# Shaping a nanobody against a LuxR-type domain

The target is an HTH luxR-type domain-containing protein from Bacteroidota.

Target sequence: MIEQNFVQDKDWDDFRQIFEQVHQDFFQRLQRNSQDLTPSDLRLASLIRLNIPSKDIAVVLGISPDSLRIARYRLRKKLGMTQGDSLSHFIGSL

Starting nanobody, numbered sequentially along the chain: QVQLVESGGGLVQAGGSLRLSCAASGSVPVRAFYGWYRQAPGKQRELVAVIMGPFFMIYADSVEGRSTISSDNAKNTVYLQLSSLKPEDTAVYYCNATTDHQGLLLLKPLYWGQGTQVTVSS

Predicted complex (target, then binder):
Amino acid sequence: MIEQNFVQDKDWDDFRQIFEQVHQDFFQRLQRNSQDLTPSDLRLASLIRLNIPSKDIAVVLGISPDSLRIARYRLRKKLGMTQGDSLSHFIGSL
Amino acid sequence: QVQLVESGGGLVQAGGSLRLSCAASGSVPVRAFYGWYRQAPGKQRELVAVIMGPFFMIYADSVEGRSTISSDNAKNTVYLQLSSLKPEDTAVYYCNATTDHQGLLLLKPLYWGQGTQVTVSS
Repeated sequence: MIEQNFVQDKDWDDFRQIFEQVHQDFFQRLQRNSQDLTPSDLRLASLIRLNIPSKDIAVVLGISPDSLRIARYRLRKKLGMTQGDSLSHFIGSL
Repeated sequence: QVQLVESGGGLVQAGGSLRLSCAASGSVPVRAFYGWYRQAPGKQRELVAVIMGPFFMIYADSVEGRSTISSDNAKNTVYLQLSSLKPEDTAVYYCNATTDHQGLLLLKPLYWGQGTQVTVSS
């Protein structure tokens, strides 16, 4: 009934369309803070916006927990955030 | 082909809780996304919550933190748990579904059931 995993790029396209219907202008507001955001950065930010626990985000993206830590660190840097700032709070406030 | 029946609505005091159910029958697609919608009197129908898998639940800002969408695949049923209800949550609530290759149908549902009325008194 409910799909367990995203397995193809089309799944991400469908997710993005529905995500943007609910969270209108989210990616525009996010990109206002950085013009270097890659598609992977946008996917990560959207999963953080949904309050998905980090371990489940790693599963969805098919990466290790250490790789997710690195991806989150890079996203913070692109957004101009310091180590003390909450990435989840910033993304949730957009 | 697929029939979706909403239930669980009713009259509830502000601050109360309700669990809405969306029972699917017929030829349920292997990959389906389910949405809950609502329409208040004099307003357009709006998307409330979407479930797209065990990790993916999307909530409208108006209900985020006060709602939980979930599924029971054994019963082909999707639930919307509403808590801390406010009078502005008063509406007819509808569920709808789409297939994995027709994701746009969840954004623009082609057919609606009767829905289930939620009325929140002050």

Every structure and binding effect here is computed, and none has been measured.

## 1. Ile51Val and Phe56Trp

Would a mutant with these CDR2 changes bind better or worse than the starting design? Far worse, by prediction, so the starting design remains the incumbent.

The binder's Ile51 only grazes target Ile2, whereas its Phe56 rests against the target's hydrophobic Phe6, Phe15, Leu47 and Val60. The mutant has no reliable pose. Tryptophan may be too bulky for that patch, but we cannot separate its effect from the valine's.

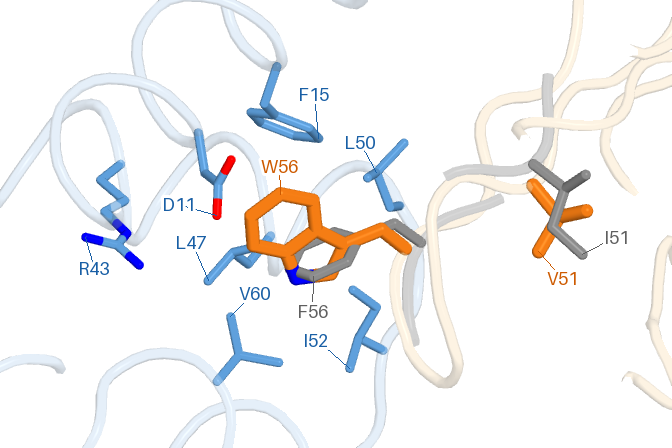
Phe56Trp and Ile51Val near target Phe15, Leu47 and Val60, with old side chains gray, new ones orange and target residues blue. Here and below, any dashes link polar atoms that lie close in one sampled model; the text follows the consensus of the predictions, so the two can differ.

## 2. Ala32Phe and Tyr34Ile

Is this CDR1 mutant going to bind worse? Yes, it is predicted to, and we discard it.

In the incumbent, Tyr34 lies against the target's Met1, and Ala32 brushes it. Adding one ring and removing another could disturb the fit or the loop itself, but without a trustworthy pose that is conjecture.

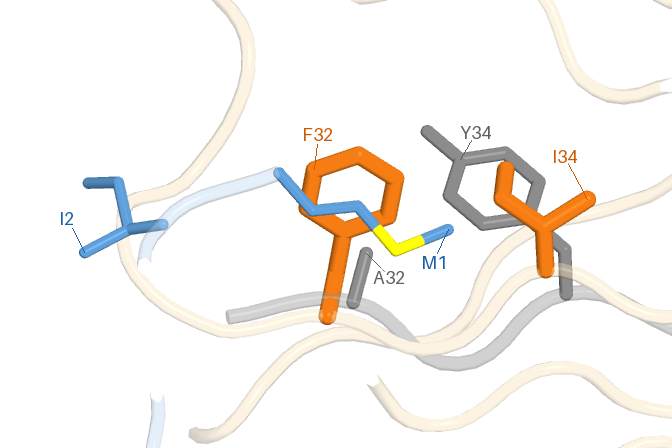
Tyr34Ile and Ala32Phe beside target Met1 and Ile2.

## 3. Met57Thr and His101Gly

Does this pair improve or worsen binding? It worsens predicted binding, and the incumbent stays.

The binder's Met57, in CDR2, just reaches target Leu50, and its His101, in CDR3, has no lasting partner. The mutant cannot be placed with confidence, and such sparse contacts do not tell us why.

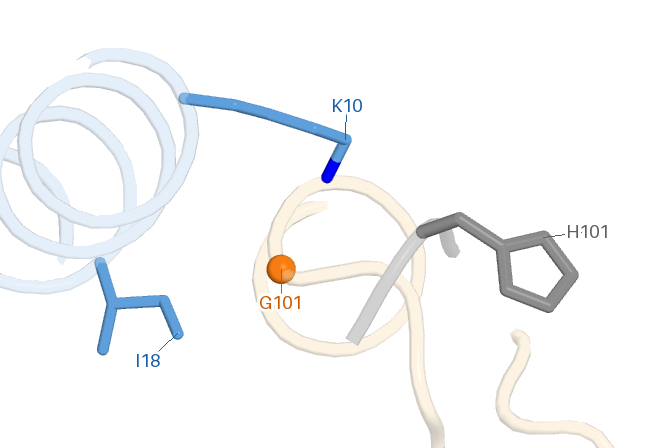
His101Gly, with the mutant laid onto the earlier pose near target Lys10 and Ile18.

## 4. Met52Phe

Should this CDR2 mutant bind worse than the incumbent? No, it is expected to bind better, and it becomes the new incumbent.

Met52 sits against Phe15 and Ile18 on a target helix. With phenylalanine the pose shifts, and the ring meets target Asp11 instead. The binder's Leu104 gains target Gln17, while its Phe56 loses Phe6 and its Ile58 loses Ile18. A broad, rigid ring may seat the loop better than flexible methionine, though the contacts show no obvious net gain.

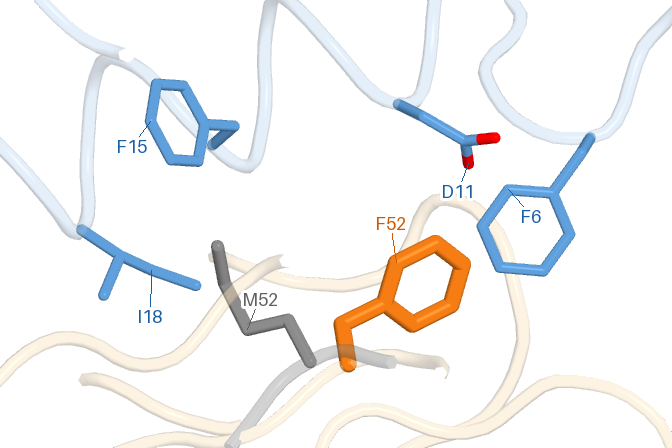
Met52Phe among target Phe6, Asp11, Phe15 and Ile18.

## 5. Phe55Leu and Asp100Arg

Does this mutant bind less or more avidly? Far less avidly, the prediction says, so neither change is kept.

The binder's Phe55, in CDR2, covers the target's helical Asp56, Val59 and Val60. Its Asp100, in CDR3, has no steady contact. We have shrunk one side chain and reversed another's charge, and no dependable pose emerges to show which matters.

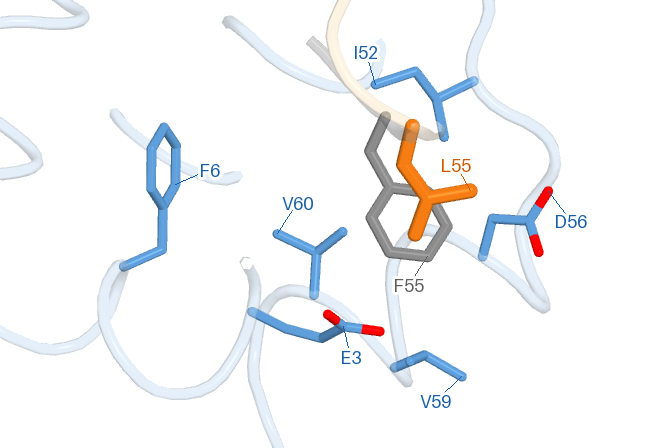
Phe55Leu beside target Asp56, Val59 and Val60.

## 6. Phe56Leu and Gln102His

Will these changes let the binder engage more strongly? Yes, in the model, and both are carried forward.

The incumbent's Phe56 contacts target Val7, Trp12, Phe15, Leu47 and Val60. In a shifted pose, Leu56 contacts Phe6, Phe15 and Val60. In CDR3, Gln102 skims target Asp14, and histidine skims both Asp14 and Lys10.

The binder's Phe52 now gains target Phe6 and Phe15, and its Tyr34 gains Ile2. In exchange, binder Phe33 loses Ile18, binder Phe55 loses Val60, and binder Glu64 loses its salt bridge to Arg49. Perhaps the smaller leucine lets Phe52 share the hydrophobic patch, although histidine may also contribute.

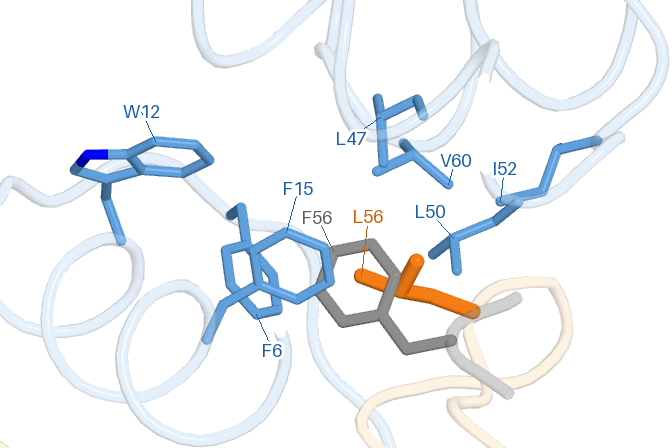
Phe56Leu among target Phe6, Trp12, Phe15, Leu47 and Val60.

## 7. Arg31Tyr and Phe33Glu

Would this CDR1 mutant bind better or worse? Far worse, as computed, and we set it aside.

The binder's Arg31 forms a hydrogen bond with target Gln4 and a salt bridge with Asp11, while its Phe33 leans on Gln4 and Asp14. The mutant yields no credible pose. Removing a positive charge and adding a negative one plausibly suits this acidic surface poorly.

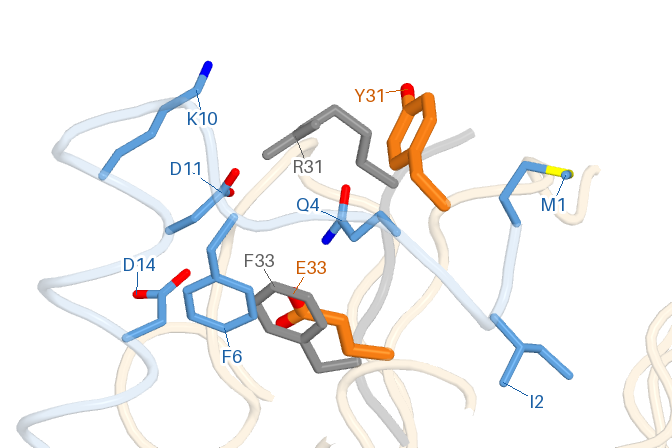
Arg31Tyr and Phe33Glu, with the mutant laid onto the earlier pose near target Gln4, Asp11 and Asp14.

## 8. Pro54Ala

Is this CDR2 mutant going to bind worse? Yes, that is the prediction, so proline stays.

Pro54 nestles against target Glu3, whereas alanine only brushes Glu3 and Gln4. The binder's Phe52 loses target Phe15 and Ile18, and its Ile58 loses Phe19, though its Leu106 gains Ile18. Proline restricts the backbone, so it may hold the neighboring hydrophobic side chains in place.

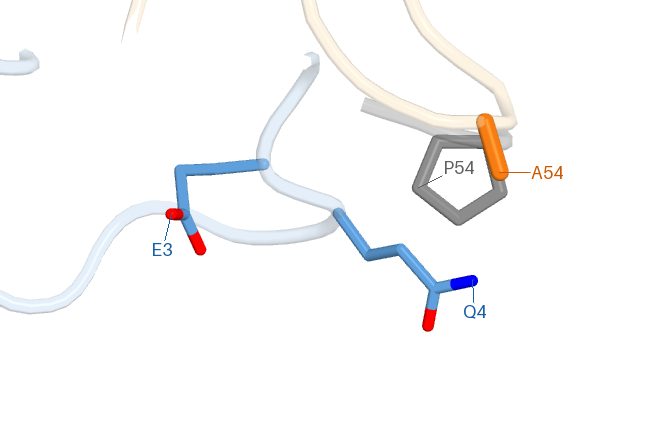
Pro54Ala next to target Glu3 and Gln4.

## 9. Pro54Tyr

Does tyrosine at the same position improve or worsen binding? It greatly worsens modelled binding, and is dropped.

Tyr54 gives up proline's contact with target Glu3 and merely grazes Ile2. The binder's Phe55 trades target Val59 for Gln4 and Val60, its Leu56 loses Val60, and its Tyr34 loses Ile2. Binder Glu64 regains its salt bridge to Arg49, evidently without compensating. Since small and large replacements both fare badly, proline's shape probably matters.

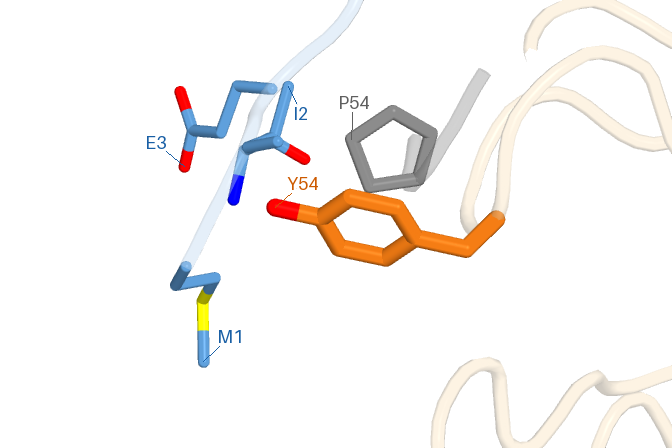
Pro54Tyr near target Met1, Ile2 and Glu3.

## 10. Phe52Gln

Should this mutant bind worse than the incumbent? Yes, it is expected to, and we keep phenylalanine.

The binder's Phe52 now lies against target Phe6, Phe15 and Ile18. Glutamine makes only glancing contact with Glu3, Gln4 and Phe6. Other contacts rearrange, with binder Leu56 losing target Val60 and binder Phe33 moving from Asp14 to Ile18. A polar amide seems a poor substitute on this greasy surface.

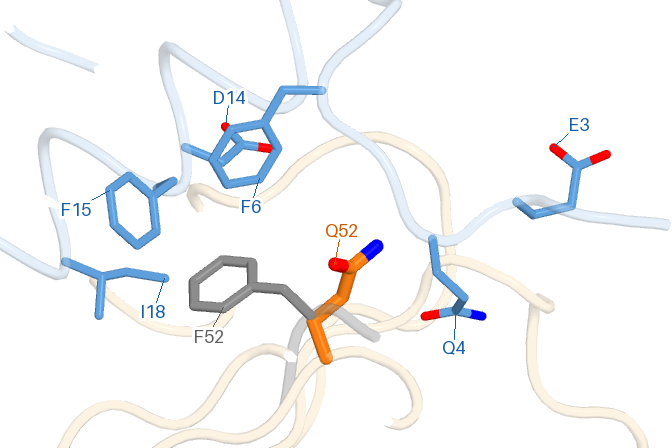
Phe52Gln near target Gln4, Phe6, Phe15 and Ile18.

## 11. Pro29Val

Does this CDR1 mutant bind less or more avidly? About equally avidly, by prediction, so the incumbent stands.

Pro29 scarcely reaches target Met1, and valine has no steady partner. The binder's Phe33 gains target Asp11 to no evident benefit. This proline appears peripheral.

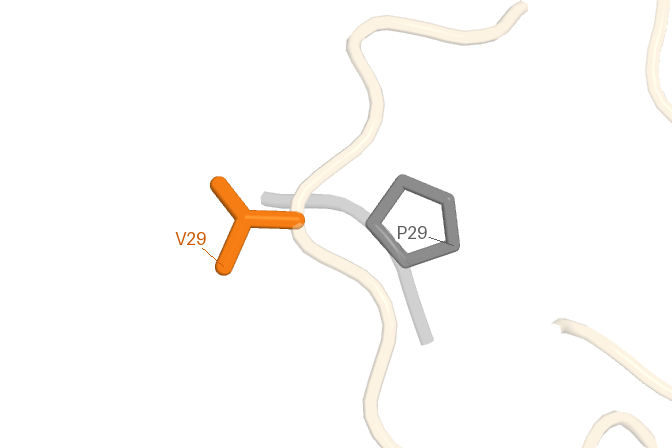
Pro29Val, with no target residue close enough to draw.

## 12. Phe55Leu and Leu104Ser

Will this pair let the binder engage more strongly? Yes, as modelled, and the mutant becomes the incumbent.

Leu55 keeps phenylalanine's contacts with target Asp56 and Val59, so a ring seems unnecessary there. In CDR3, Leu104 brushes target Asp14 and Gln17, while serine makes no lasting contact. The binder's Asp100 also no longer sits close to the target's like-charged Asp11 and Asp14.

Reduced repulsion could explain the gain, but neither change can take sole credit. Phe55Leu also appeared in mutant 5, so its outcome seems to depend on the surrounding sequence.

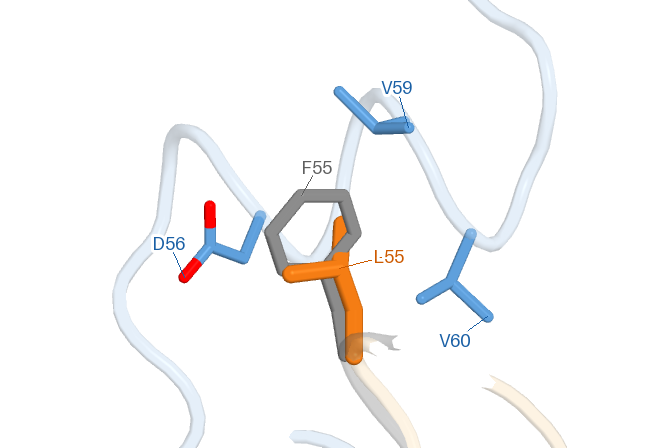
Phe55Leu against target Asp56, Val59 and Val60.

## 13. Tyr59Trp

Would this CDR2 mutant bind better or worse? Worse, the model says, and tyrosine stays.

Either ring only grazes target Val22. The binder's Phe33, Leu47 and Pro54 pick up contacts, but its Ile58 loses target Leu50. The larger ring may nudge that neighbor out of position.

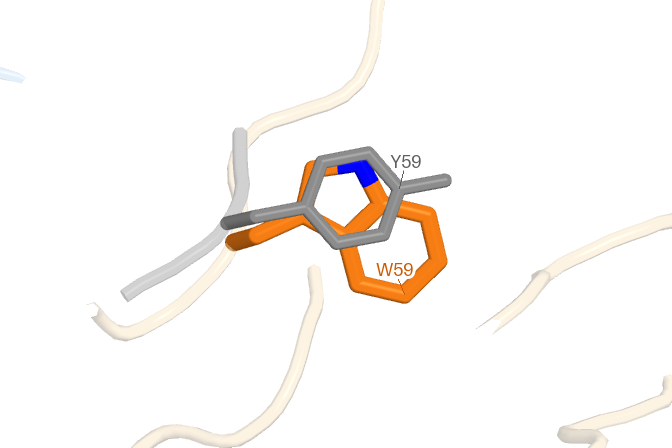
Tyr59Trp, with no target residue near enough to be shown.

## 14. His101Gly

Is this CDR3 mutant going to bind worse? No, predicted binding is about equal, and the incumbent is retained.

Histidine and glycine both just reach target Lys10. Small gains elsewhere, including a hydrogen bond from binder Ser104 to target Gln17, make no clear difference. This casts suspicion on Met57Thr in mutant 3, although the background has since changed.

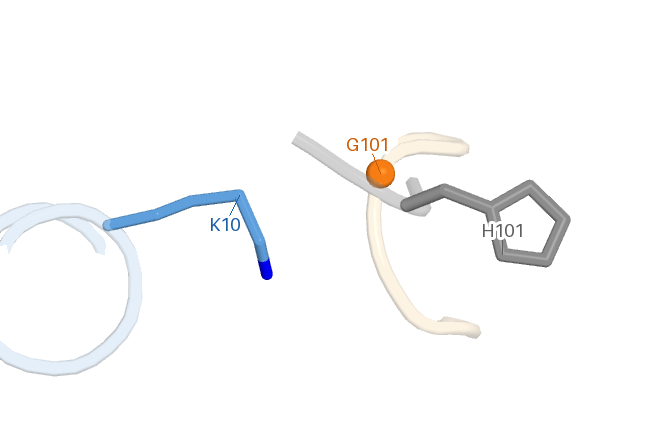
His101Gly near target Lys10.

## 15. Asp100Arg and Gly103Leu

Do these CDR3 changes improve or worsen binding? Neither, as they look neutral in the prediction, and we do not adopt them.

The binder's Asp100 has no steady partner, whereas arginine forms a salt bridge with target Asp11. Position 103 stays clear of the target with either residue. A new charge pair need not pay, perhaps because charged groups must give up water to form it.

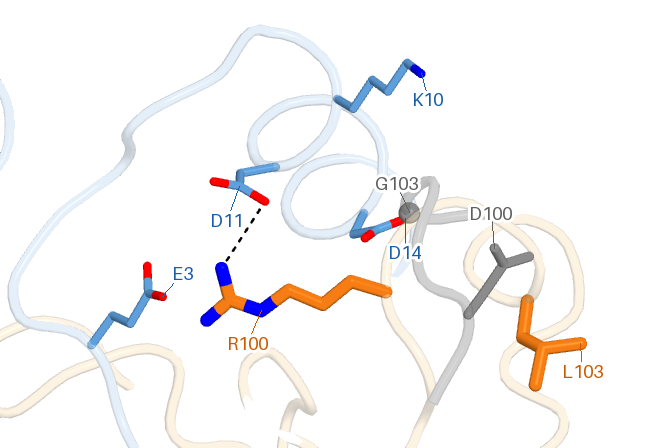
Asp100Arg and Gly103Leu near target Lys10, Asp11 and Asp14.

## 16. His101Gly and Gly103Leu

Should this combination bind worse than the incumbent? Yes, it is predicted to, so we pass it over.

The binder's position 101 moves from grazing target Lys10 to grazing Asp14. Leu103 presses against target Asp14 and Ile18, where glycine made no steady contact. The added contacts do not explain the loss. Each change appeared in a neutral mutant, so together they may reshape CDR3 unfavorably.

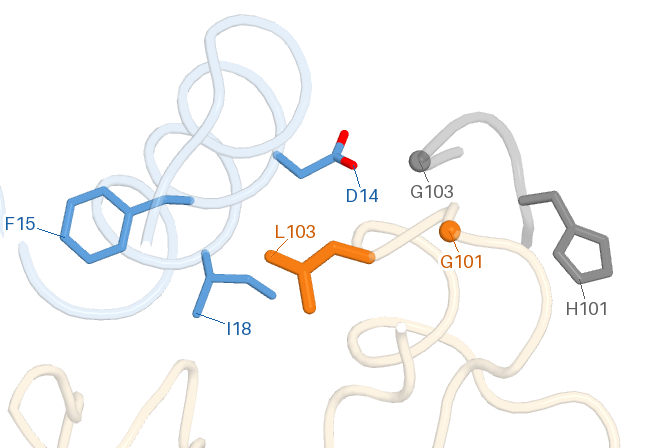
Gly103Leu and His101Gly, with the old binder laid onto the new pose near target Asp14, Phe15 and Ile18.

## 17. Phe33Ser and Phe52Tyr

Does this mutant bind less or more avidly? Far less avidly, as computed, and the incumbent stays.

Ser33 loses phenylalanine's contact with target Asp14. Tyr52 keeps target Phe15 and Ile18 and adds a hydrogen bond to the backbone of Asp11, but loses Phe6. Gains elsewhere, including a salt bridge from binder Asp61 to target Arg49, do not rescue it. The missing ring, the added hydroxyl or both could be responsible.

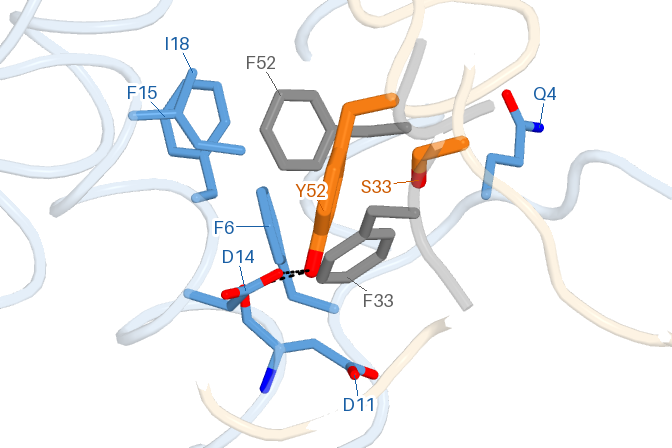
Phe52Tyr and Phe33Ser near target Phe6, Asp11, Asp14, Phe15 and Ile18.

## What does this target want?

The best design is mutant 12, carrying Met52Phe, Phe55Leu, Phe56Leu, Gln102His and Leu104Ser. It is predicted to bind far better than the starting design, with moderate confidence in its interface.

Final sequence: QVQLVESGGGLVQAGGSLRLSCAASGSVPVRAFYGWYRQAPGKQRELVAVIFGPLLMIYADSVEGRSTISSDNAKNTVYLQLSSLKPEDTAVYYCNATTDHHGSLLLKPLYWGQGTQVTVSS

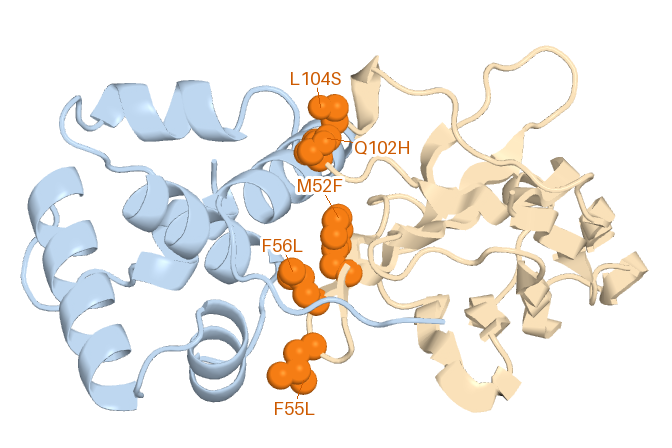
The final complex, with the target pale blue, the binder pale orange and side chains that differ from the start as orange spheres.

The predictions favor a hydrophobic CDR2. The binder's Phe52 and Leu56 share target Phe6 and Phe15, and its Ile58 spans Phe15, Ile18, Phe19, Val22 and Leu50. Binder Val50, Phe52 and Leu105 also cover target Ile18. Phenylalanine is the preferred residue tried at binder position 52, while leucine suffices at 55 and 56, against target Val59 and Val60 respectively. Proline at 54 appears to support this arrangement.

In CDR1, the predictions favor keeping Arg31 paired with target Asp11 and Phe33 against Asp14, though neither was changed alone. They argue against glutamine at binder position 52, replacing Pro54 and tryptophan at 59. More tentatively, they discourage tryptophan at 56 and acidic side chains near the target's Asp11 and Asp14. Extra CDR3 contacts bring no dependable predicted benefit, so the fit of CDR2 comes first.